# Reading the interface between a minibinder and Endonuclease I

The starting design is a helical minibinder of 82 residues that rests against its target, Endonuclease I from unclassified Gammaproteobacteria, mainly through helices 1, 2 and 5.

Target sequence: MKDKYLLLAFSCFILSFTPVFGDGPVPDYDLIAAQVFWDKLYPFGGWTLYCGYRFEHDRKIKATEPVSIEHIYPTSEIIKQLHCGNRMRCRDSGNKKFARMEADMHNMYPVWSALVTFRNGSRFGYIDGEHWRFEDCDIEWQGGILEPRPLARGNVARAMLYMHEHYGLTLEPETVKTMVQWNKEDPTSNQEIERNDQIEAIQGNRNPFIDDPARAEKLLRSTDR

Starting design: TLLDRLMKKKGGRKLTPEEIEFILNFVDLNQGFSPEQLEKIREALEKSPNTKEAYEAAKETIEALGFSTEPLFNVFIFILMQ

Co-folded model of the target and the binder:
């Protein structure tokens, strides 16, 4: 319906042909990570996912602590599942799957840079007891398990489930159960819906787990508990 | 930064061989260094007498190779928070 324009454009200019299927451009992750992600989704700064810290357009918390892009489904796990070695080799082989997965903004969130490494090699889960390892940030890490604050859990869950469903990336059965529970505990917010709209405008697709709360539950039943 | 505070408290010790391997695997996964480039980074880490100097030497090495030092910053925070 939208964008129909168009062919009534009695004058128009010559349209660039975009292929209808199977042939979309390979995204440029370096451009997306350096500029597009920040300028389009966070033009006036925002709040970091794991800690809820305010950052400004300069990508700093309180003018000092850097903010980085976190891949919620980790790039290291994508590389392992694609068997392409490391980030450079994955890109160099013309691996279009990797390029699309790496650059998918539905999987990218701003986080306090200090926390980025804790995601690598960890799994999301619940941690018994209190382990406050990061100043006043309500995030826990223990034994290879990362438990984000309650207000981040829905965003994490919907990004993980999206990467699993959209690209066929694996999730362990226990991780699927946890993500479904986190989606239920932390329902979508208006800001998350607006982010979904903005990402759609840039890359052409939505995260359906944001739009349909029941979608996560259906995954749990189909993956057999 | 948090790294500055951690280095002040914990940066005086020498990195263990296990920590060096973890650092090298992490930065390689994120950047894709050649074996020769990894060996230069390893040498910078190994010959440094403490963690603070190891960070600075590795940072200079990675910069001279033309790569981002953001992965190195992140992994040193992880190491020092263990």
């Amino acid at each position: 319906m939208k964008d129909k324009y168009l062919l009534l454009a009695f004058s128009c200019f010559i349209l660039s042909f975009t292929p209808v299927f199977g042939d979309g451009p390979v995204p440029d992750y370096d451009l997306i990570a350096a500029q597009v992600f920040w300028d389009k989704l966070y033009p006036f700064g925002g709040w970091t996912l794991y800690c809820g810290y305010r950052f400004e357009h300069d990508r700093k918390i309180k003018a000092t602590e850097p903010v980085s892009i976190e891949h919620i489904y980790p790039t290291s796990e994508i590389i392992k599942q694609l068997h392409c070695g490391n980030r450079m080799r994955c890109r160099d082989s013309g691996n279009k799957k990797f390029a699309r997965m790496e650059a998918d903004m539905h999987n990218m969130y701003p986080v306090w840079s200090a926390l980025v490494t804790f995601r690598n090699g960890s799994r999301f889960g619940y941690i018994d007891g209190e382990h406050w390892r990061f100043e006043d940030c309500d995030i826990e890490w223990q034994g290879g398990i990362l438990e984000p604050r309650p207000l981040a859990r829905g965003n994490v869950a919907r990004a993980m489930l999206y990467m699993h469903e959209h690209y066929g990336l694996t999730l362990e059965p226990e991780t699927v159960k946890t993500m479904v529970q986190w989606n239920k505990e932390d329902p979508t917010s208006n800001q998350e819906i607006e982010r979904n709209d903005q990402i759609e405008a840039i890359q052409g697709n939505r995260n359906p787990f944001i739009d349909d709360p029941a979608r996560a539950e259906k995954l749990l039943r189909s993956t057999d508990r | 930064t948090l790294l500055d505070r951690l280095m002040k408290k914990k940066g005086g010790r020498k990195l263990t061989p296990e920590e060096i391997e973890f650092i090298l695997n992490f930065v390689d996964l994120n950047q894709g260094f050649s074996p020769e480039q990894l060996e230069k980074i390893r040498e910078a880490l190994e010959k440094s007498p403490n963690t603070k100097e190891a960070y600075e030497a590795a940072k200079e090495t990675i910069e001279a190779l033309g790569f981002s030092t953001e992965p190195l910053f992140n992994v040193f925070i992880f190491i020092l928070m263990q």

On binder helix 1, Leu2 lies against target Trp112, and Arg5 forms salt bridges with target Glu65 and Glu135. On helix 2, Phe26 meets target Thr117 and Asn120, while Leu29 sits against target Ser76 and Ile79. Helix 5 lays Phe73, Ile77, Phe78 and Met81 across a surface that includes target Pro66, Ala114, Phe118 and Phe134.

All structures and binding effects here are computed rather than measured, and may be mistaken. Each design carries replacements in the binder and is compared with its parent, the best design up to that point.

## The chain ends and the loop after helix 2

Is the Leu2Gln design expected to be a stronger binder?

Prediction: No, it binds about as well, and the parent stays. Like leucine, glutamine in this helix 1 position rests on target Trp112 and makes a backbone hydrogen bond with target Glu65. A polar side chain of similar size apparently serves these contacts equally well.

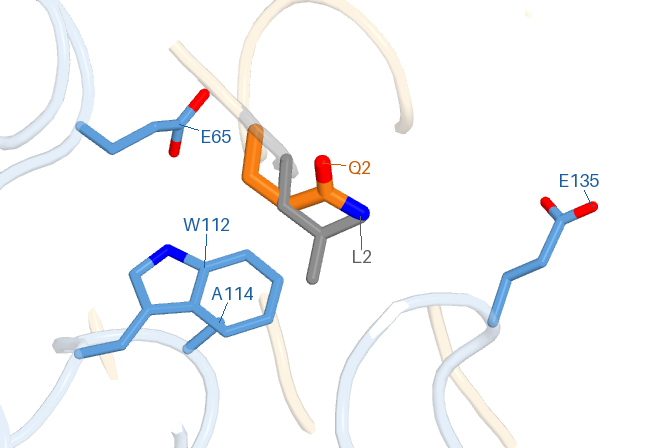
Leu2Gln, with the old side chain in gray, the new one in orange, and target Glu65, Trp112, Ala114 and Glu135 in blue. Only one of the repeated predictions is pictured each time, with dashes for its possible hydrogen bonds; the text counts only contacts that most of the models share.

Gly32Leu would impair modelled recognition of the target. True?

Prediction: True, recognition is impaired, so glycine stays. In the parent, this loop residue only grazes target Asn86 and Met88. With leucine, the binder cannot be placed reliably on the target. The loop may need a backbone shape that glycine adopts more easily than other residues.

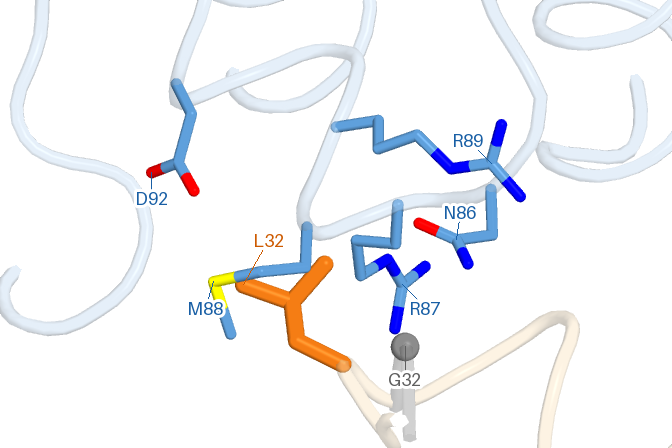
Gly32Leu laid onto the parent's pose, near target Asn86, Arg87 and Met88.

Is the computed effect of Gln82Ala on affinity positive, negative, or null?

Prediction: Null, and the parent is kept. The binder's terminal glutamine makes only glancing contact with target Phe118 and Arg133, and alanine makes no lasting contact. There seems to be little to lose by shortening this side chain.

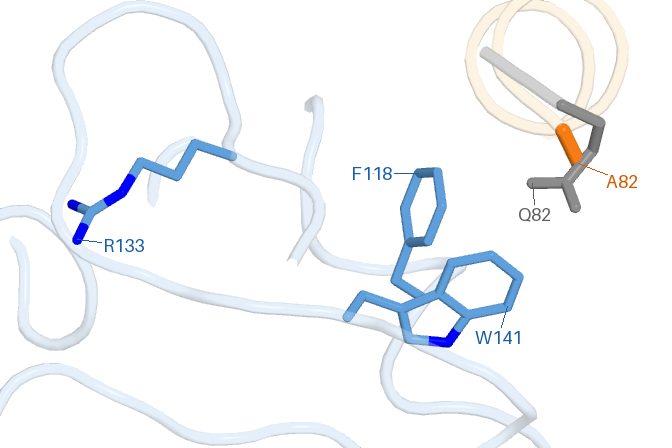
Gln82Ala beside target Phe118, Arg133 and Trp141.

Which predicted bin fits Gly32Ile: stronger binder, weaker binder, or no change?

Prediction: Weaker binder, and the design is dropped. Glycine's light touch on target Asn86 and Met88 gives way to an uncertain binding arrangement, as with leucine. Isoleucine branches next to the backbone and restricts it, which fits the idea that this loop relies on glycine's freedom.

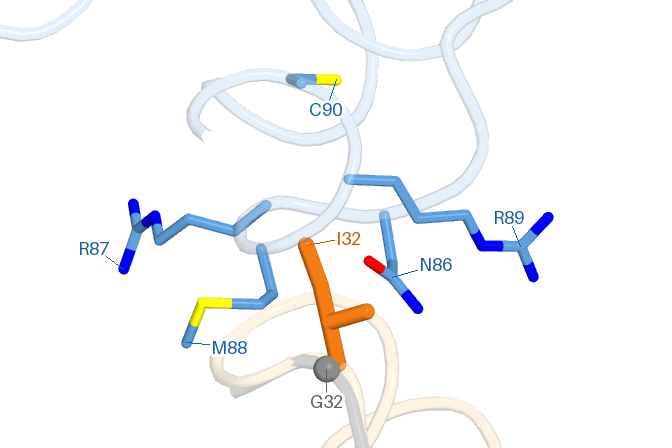
Gly32Ile laid onto the parent's pose, near target Asn86, Arg87 and Met88.

## Helices 2 and 5 and the C-terminus

Where does the design with Leu29Phe and Phe78Val stand relative to the parent in predicted binding?

Prediction: Behind the parent, which stays. Leu29 fits against target Ser76 and Ile79 and shares a backbone hydrogen bond with target Arg87, while Phe78 covers target Thr117 and Phe118. The new design has no dependable pose. Crowding at the first site or lost hydrophobic coverage at the second could be responsible.

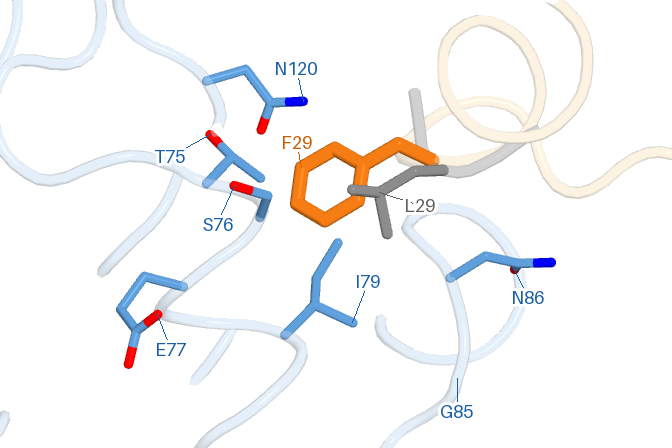
Leu29Phe laid onto the parent's pose, near target Ser76, Ile79 and Asn86.

What is expected to happen to binding when the binder carries Glu70Arg and Gln82Arg?

Prediction: Binding probably deteriorates, and neither replacement is kept. Glu70 on helix 5 hydrogen-bonds to target Ser68, and Gln82 brushes target Phe118 and Arg133. With both arginines, the binder's placement is unresolved. Losing a hydrogen-bond acceptor might hurt, as might bringing positive charge near target Arg133.

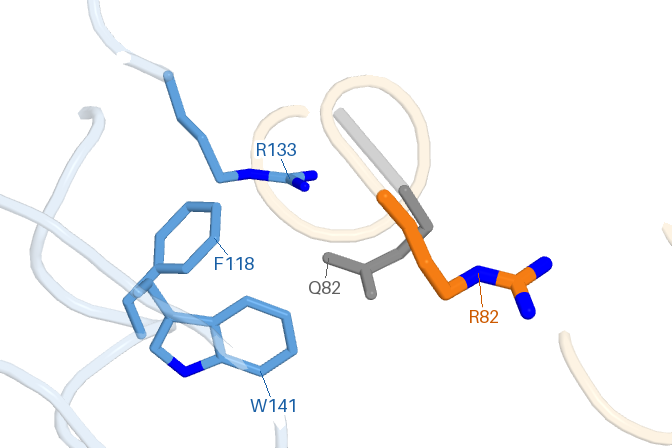
Gln82Arg laid onto the parent's pose, near target Phe118, Arg133 and Trp141.

## The N-terminal contacts and the edge of helix 2

Is the Leu2Phe design expected to be a stronger binder?

Prediction: Yes, stronger, and it becomes the parent. Phenylalanine keeps the backbone hydrogen bond with target Glu65 and the contact with target Trp112, and also reaches target Ala114, Phe134 and Glu135. Its broad ring probably fills a partly aromatic patch that leucine and glutamine cover incompletely.

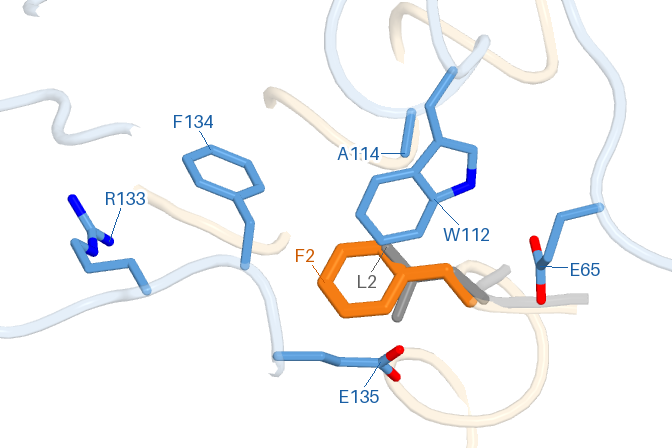
Leu2Phe among target Glu65, Trp112, Ala114, Phe134 and Glu135.

Thr1His with Asp28Thr would impair modelled recognition of the target. True?

Prediction: True, recognition is severely impaired, and both are discarded. Thr1 only skims target Thr64 and Glu65, and Asp28 on helix 2 only skims target Asn86, yet the new design finds no reliable position. Such slight contacts do not explain so large a loss.

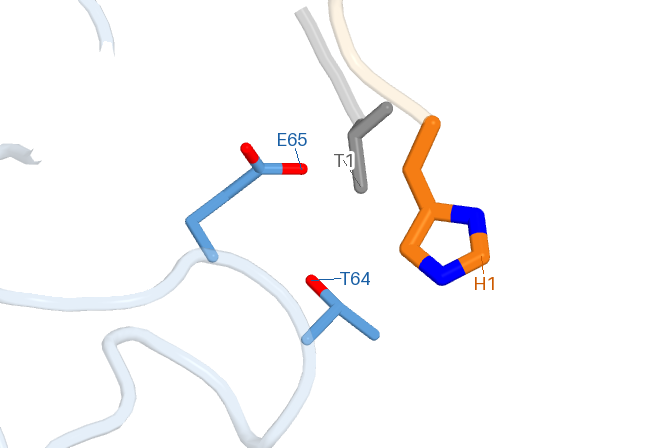
Thr1His beside target Thr64 and Glu65.

## The surfaces around target Thr117 and Met88

Is the computed effect of Phe26Tyr with Asn74Gln on affinity positive, negative, or null?

Prediction: Strongly positive, and both pass into the new parent. Tyr26 keeps the ring contact with target Thr117 and adds a hydrogen bond to it. On helix 5, Gln74 retains asparagine's backbone hydrogen bond with target Thr117, while gaining a hydrogen bond to target Ser68 and contact with target Val116. Binder Phe73 also settles against target Ser113.

Tyrosine's hydroxyl and glutamine's longer reach plausibly suit a surface rich in serine and threonine, though this design cannot divide the credit between them.

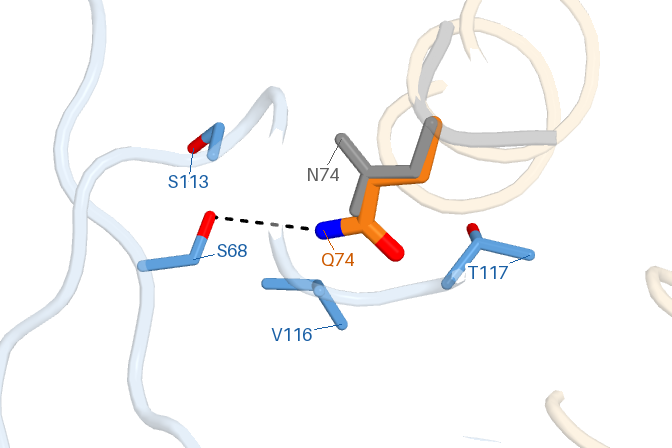
Asn74Gln with target Ser68, Ser113, Val116 and Thr117.

Which predicted bin fits Gly32Phe with Gln74Asn: stronger binder, weaker binder, or no change?

Prediction: Much weaker binder, so the parent stays. Phe32 rests against target Asn86 and Met88, which glycine hardly reaches. Asn74 keeps the backbone bond with target Thr117 and touches target Ser113, but gives up target Ser68 and Val116. Binder Leu29 also loses contact with target Asn86, and binder Phe73 with target Ser113. The added loop contact apparently cannot offset the shorter amide, the loss of glycine, or both.

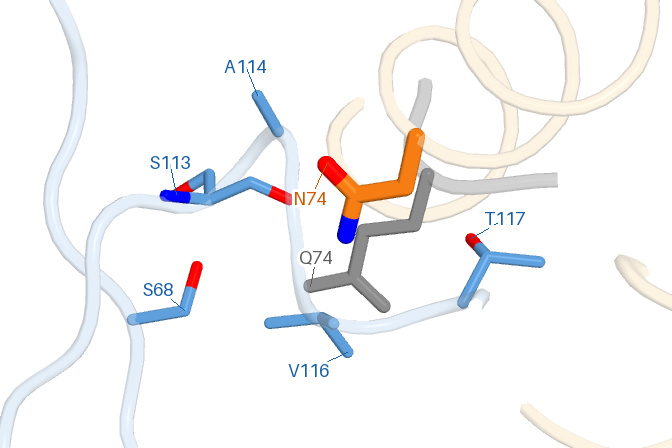
Gln74Asn with target Ser68, Ser113, Val116 and Thr117.

Where does the design with Gln31Ile and Phe73Tyr stand relative to the parent in predicted binding?

Prediction: Ahead, and it becomes the parent. Gln31 on helix 2 scarcely meets target Met88, whereas Ile31 forms a backbone-to-backbone hydrogen bond with it. Isoleucine may help indirectly by positioning the main chain. Tyr73 lies against target Pro66 and Ser113 just as phenylalanine does, although it could still contribute.

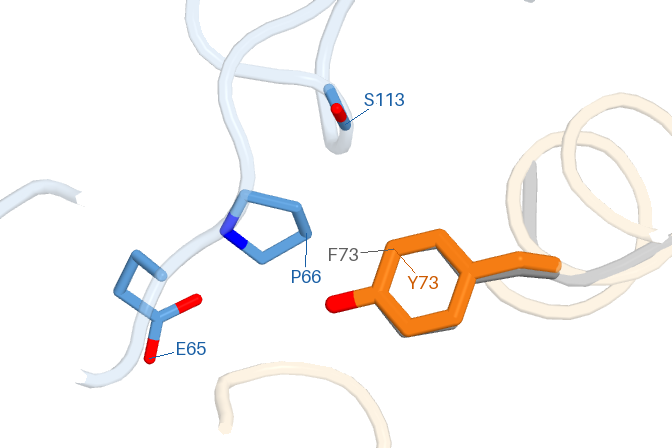
Phe73Tyr beside target Glu65, Pro66 and Ser113.

What is expected to happen to binding when the binder carries Tyr26Phe and Ile31Gln?

Prediction: Binding probably deteriorates, so Tyr26 and Ile31 remain. Phe26 still touches target Thr117 but loses the hydrogen bond to it, along with contact with target Asn120. Gln31 loses the backbone bond with target Met88. This suggests that at least one of these interactions matters, without showing which.

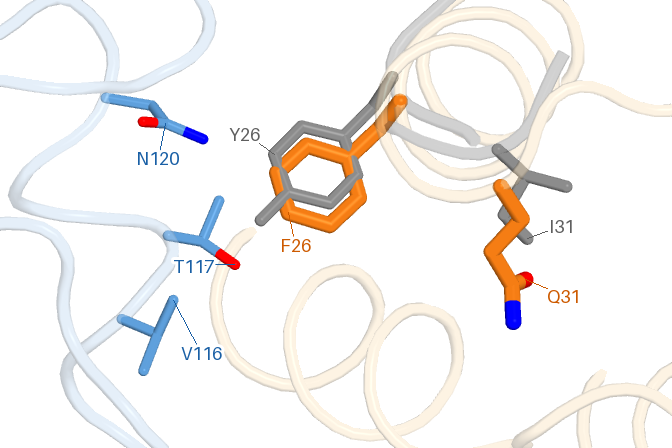
The Tyr26Phe and Ile31Gln design near target Val116, Thr117 and Asn120.

## The salt bridges, helix 2 and its loop

Is the design with Arg5Lys and Asp28Tyr expected to be a stronger binder?

Prediction: No, it is a far weaker binder and is dropped. Arg5 pairs with both target Glu65 and Glu135, while lysine holds only the latter. Tyr28 makes fuller contact with target Asn86 than aspartate does, and binder Glu70 gains a hydrogen bond to target Ser68, but binder Asn30 loses its backbone bond with target Arg87. Arginine's wide charged group may be better at spanning the carboxylates, and the bulky tyrosine may also disturb helix 2.

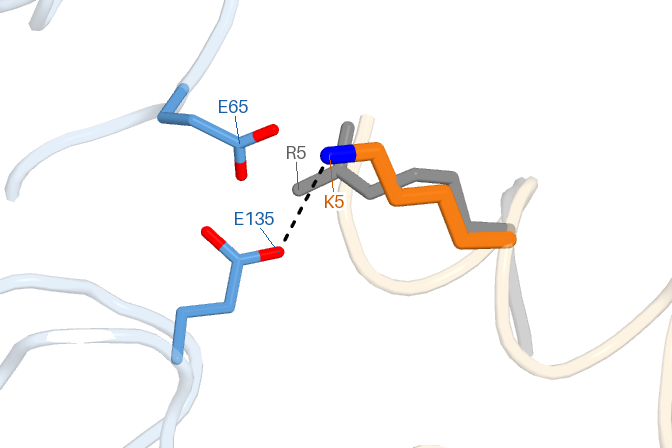
Arg5Lys with target Glu65 and Glu135.

Ser34Thr would impair modelled recognition of the target. True?

Prediction: Not true; recognition stays steady, and the parent is unchanged. Neither serine nor threonine at this loop position keeps contact with the target. Binder Val75 gains a backbone hydrogen bond with target Thr117, with no evident benefit.

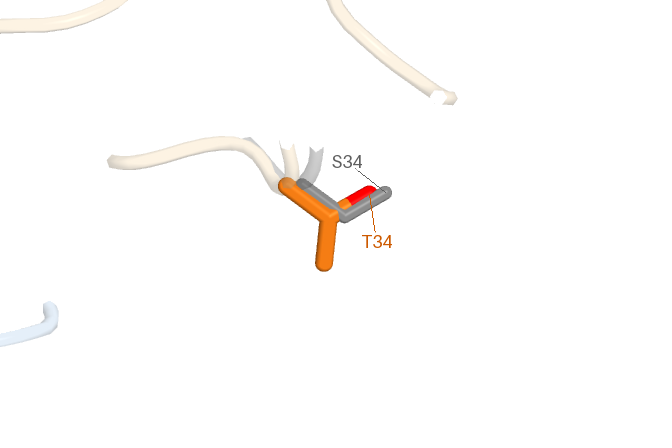
Ser34Thr, with no target residue close enough to be drawn.

## The hydrophobic contacts

Is the computed effect of Phe2His with Leu29Tyr on affinity positive, negative, or null?

Prediction: Strongly negative, and neither is kept. In the parent, Phe2 covers target Trp112, Ala114 and Glu135, and Leu29 fits against target Ser76 and Ile79. The new design has no trustworthy pose. Histidine may be too small or polar for its patch, while tyrosine, like phenylalanine earlier, may be too bulky at position 29.

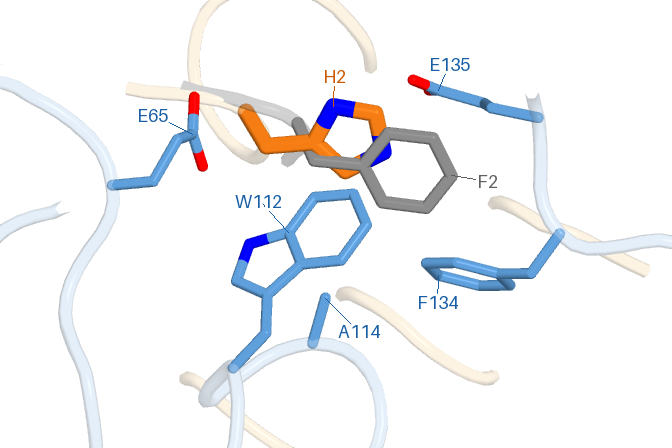
Phe2His among target Glu65, Trp112, Ala114, Phe134 and Glu135.

Which predicted bin fits Leu29Val with Phe78Ile: stronger binder, weaker binder, or no change?

Prediction: Much weaker binder, and the parent stays. Val29 keeps target Ser76 and the backbone bond with target Arg87 but no longer reaches target Ile79. Ile78 keeps target Thr117 and Phe118 but loses target Trp141.

Nearby, binder Tyr26 switches its hydrogen bond from target Thr117 to target Asn120, and binder Gln74 loses its bond to target Ser68. New contacts, of Gln74 with target Thr117 and of binder Ile77 with target Phe118, do not compensate. Both replacements remain hydrophobic, so size and shape probably matter at one or both sites.

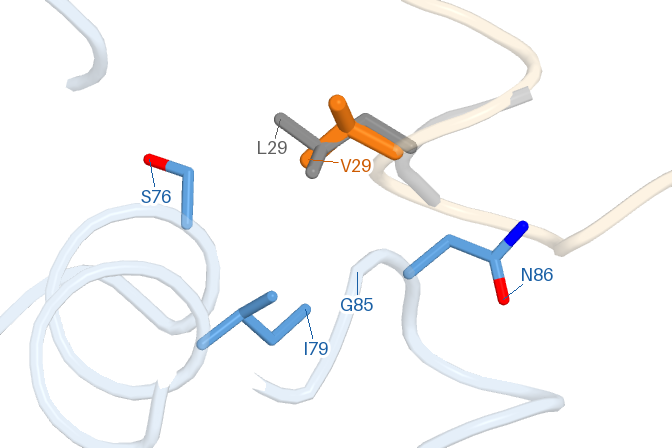
Leu29Val beside target Ser76, Ile79, Gly85 and Asn86.

## The interface rim near target Arg87

Where does the design with Ser34Thr and Pro71Glu stand relative to the parent in predicted binding?

Prediction: Ahead, and both are carried forward. Position 34 still makes no lasting target contact. Nor does Pro71 on helix 5, but Glu71 just reaches target Arg87, and neighbouring binder Glu70 gains a hydrogen bond to target Ser68. Since Ser34Thr alone is neutral in the same parent, Pro71Glu is the likelier cause. Glutamate may be drawn to the positive arginine, or removing proline may let the helix settle differently.

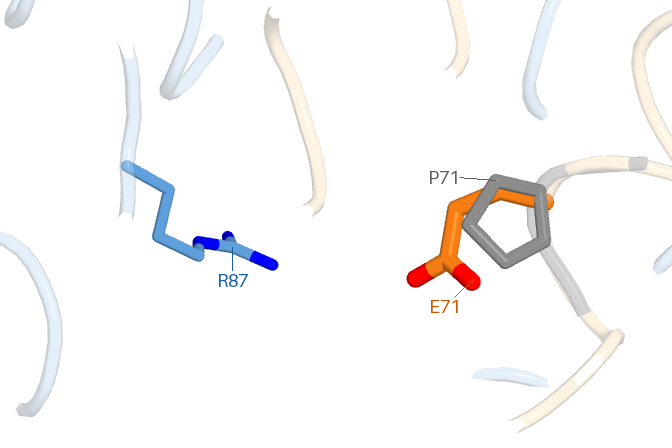
Pro71Glu near target Arg87.

## The whole interface

This last design is the best overall and is predicted to bind far better than the starting design, with a confidently modelled interface. It carries Leu2Phe, Phe26Tyr, Gln31Ile, Ser34Thr, Pro71Glu, Phe73Tyr and Asn74Gln.

Final design: TFLDRLMKKKGGRKLTPEEIEFILNYVDLNIGFTPEQLEKIREALEKSPNTKEAYEAAKETIEALGFSTEELYQVFIFILMQ

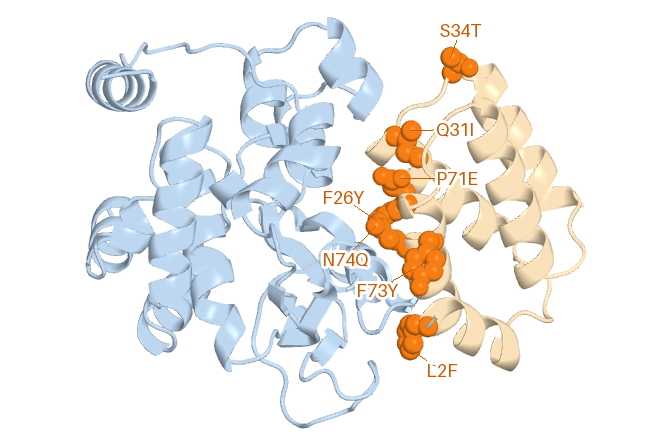
The final complex, with the target in pale blue, the binder in pale orange, and side chains that differ from the start as orange spheres.

The predictions favor well-fitted hydrophobic side chains supported by polar contacts. On helix 1, that means phenylalanine at position 2, against target Trp112 and Ala114, and arginine at 5, bridging target Glu65 and Glu135. On helix 2, they favor tyrosine at 26 for target Thr117, aspartate at 28, which hydrogen-bonds to target Asn86 in the final model, and leucine at 29 for target Ile79. Binder Leu29, Asn30 and Ile31 also make backbone hydrogen bonds with target Arg87 and Met88.

On helix 5, the favored arrangement has Glu70 and Gln74 bonding to target Ser68, glutamate at 71 near target Arg87, and an aromatic ring at 73 against target Pro66. Phe78, flanked by Ile77 and Met81, covers the region around target Phe118 and Trp141. Many of these preferences rest on paired replacements, and binder positions 30, 77 and 81 are untested.

The predictions argue most directly against replacing binder Gly32 with a bulky hydrophobic residue. They also disfavor designs that resize Leu29, shrink Phe78, replace Arg5 or Asp28, shorten Gln74, or put arginine at both 70 and 82.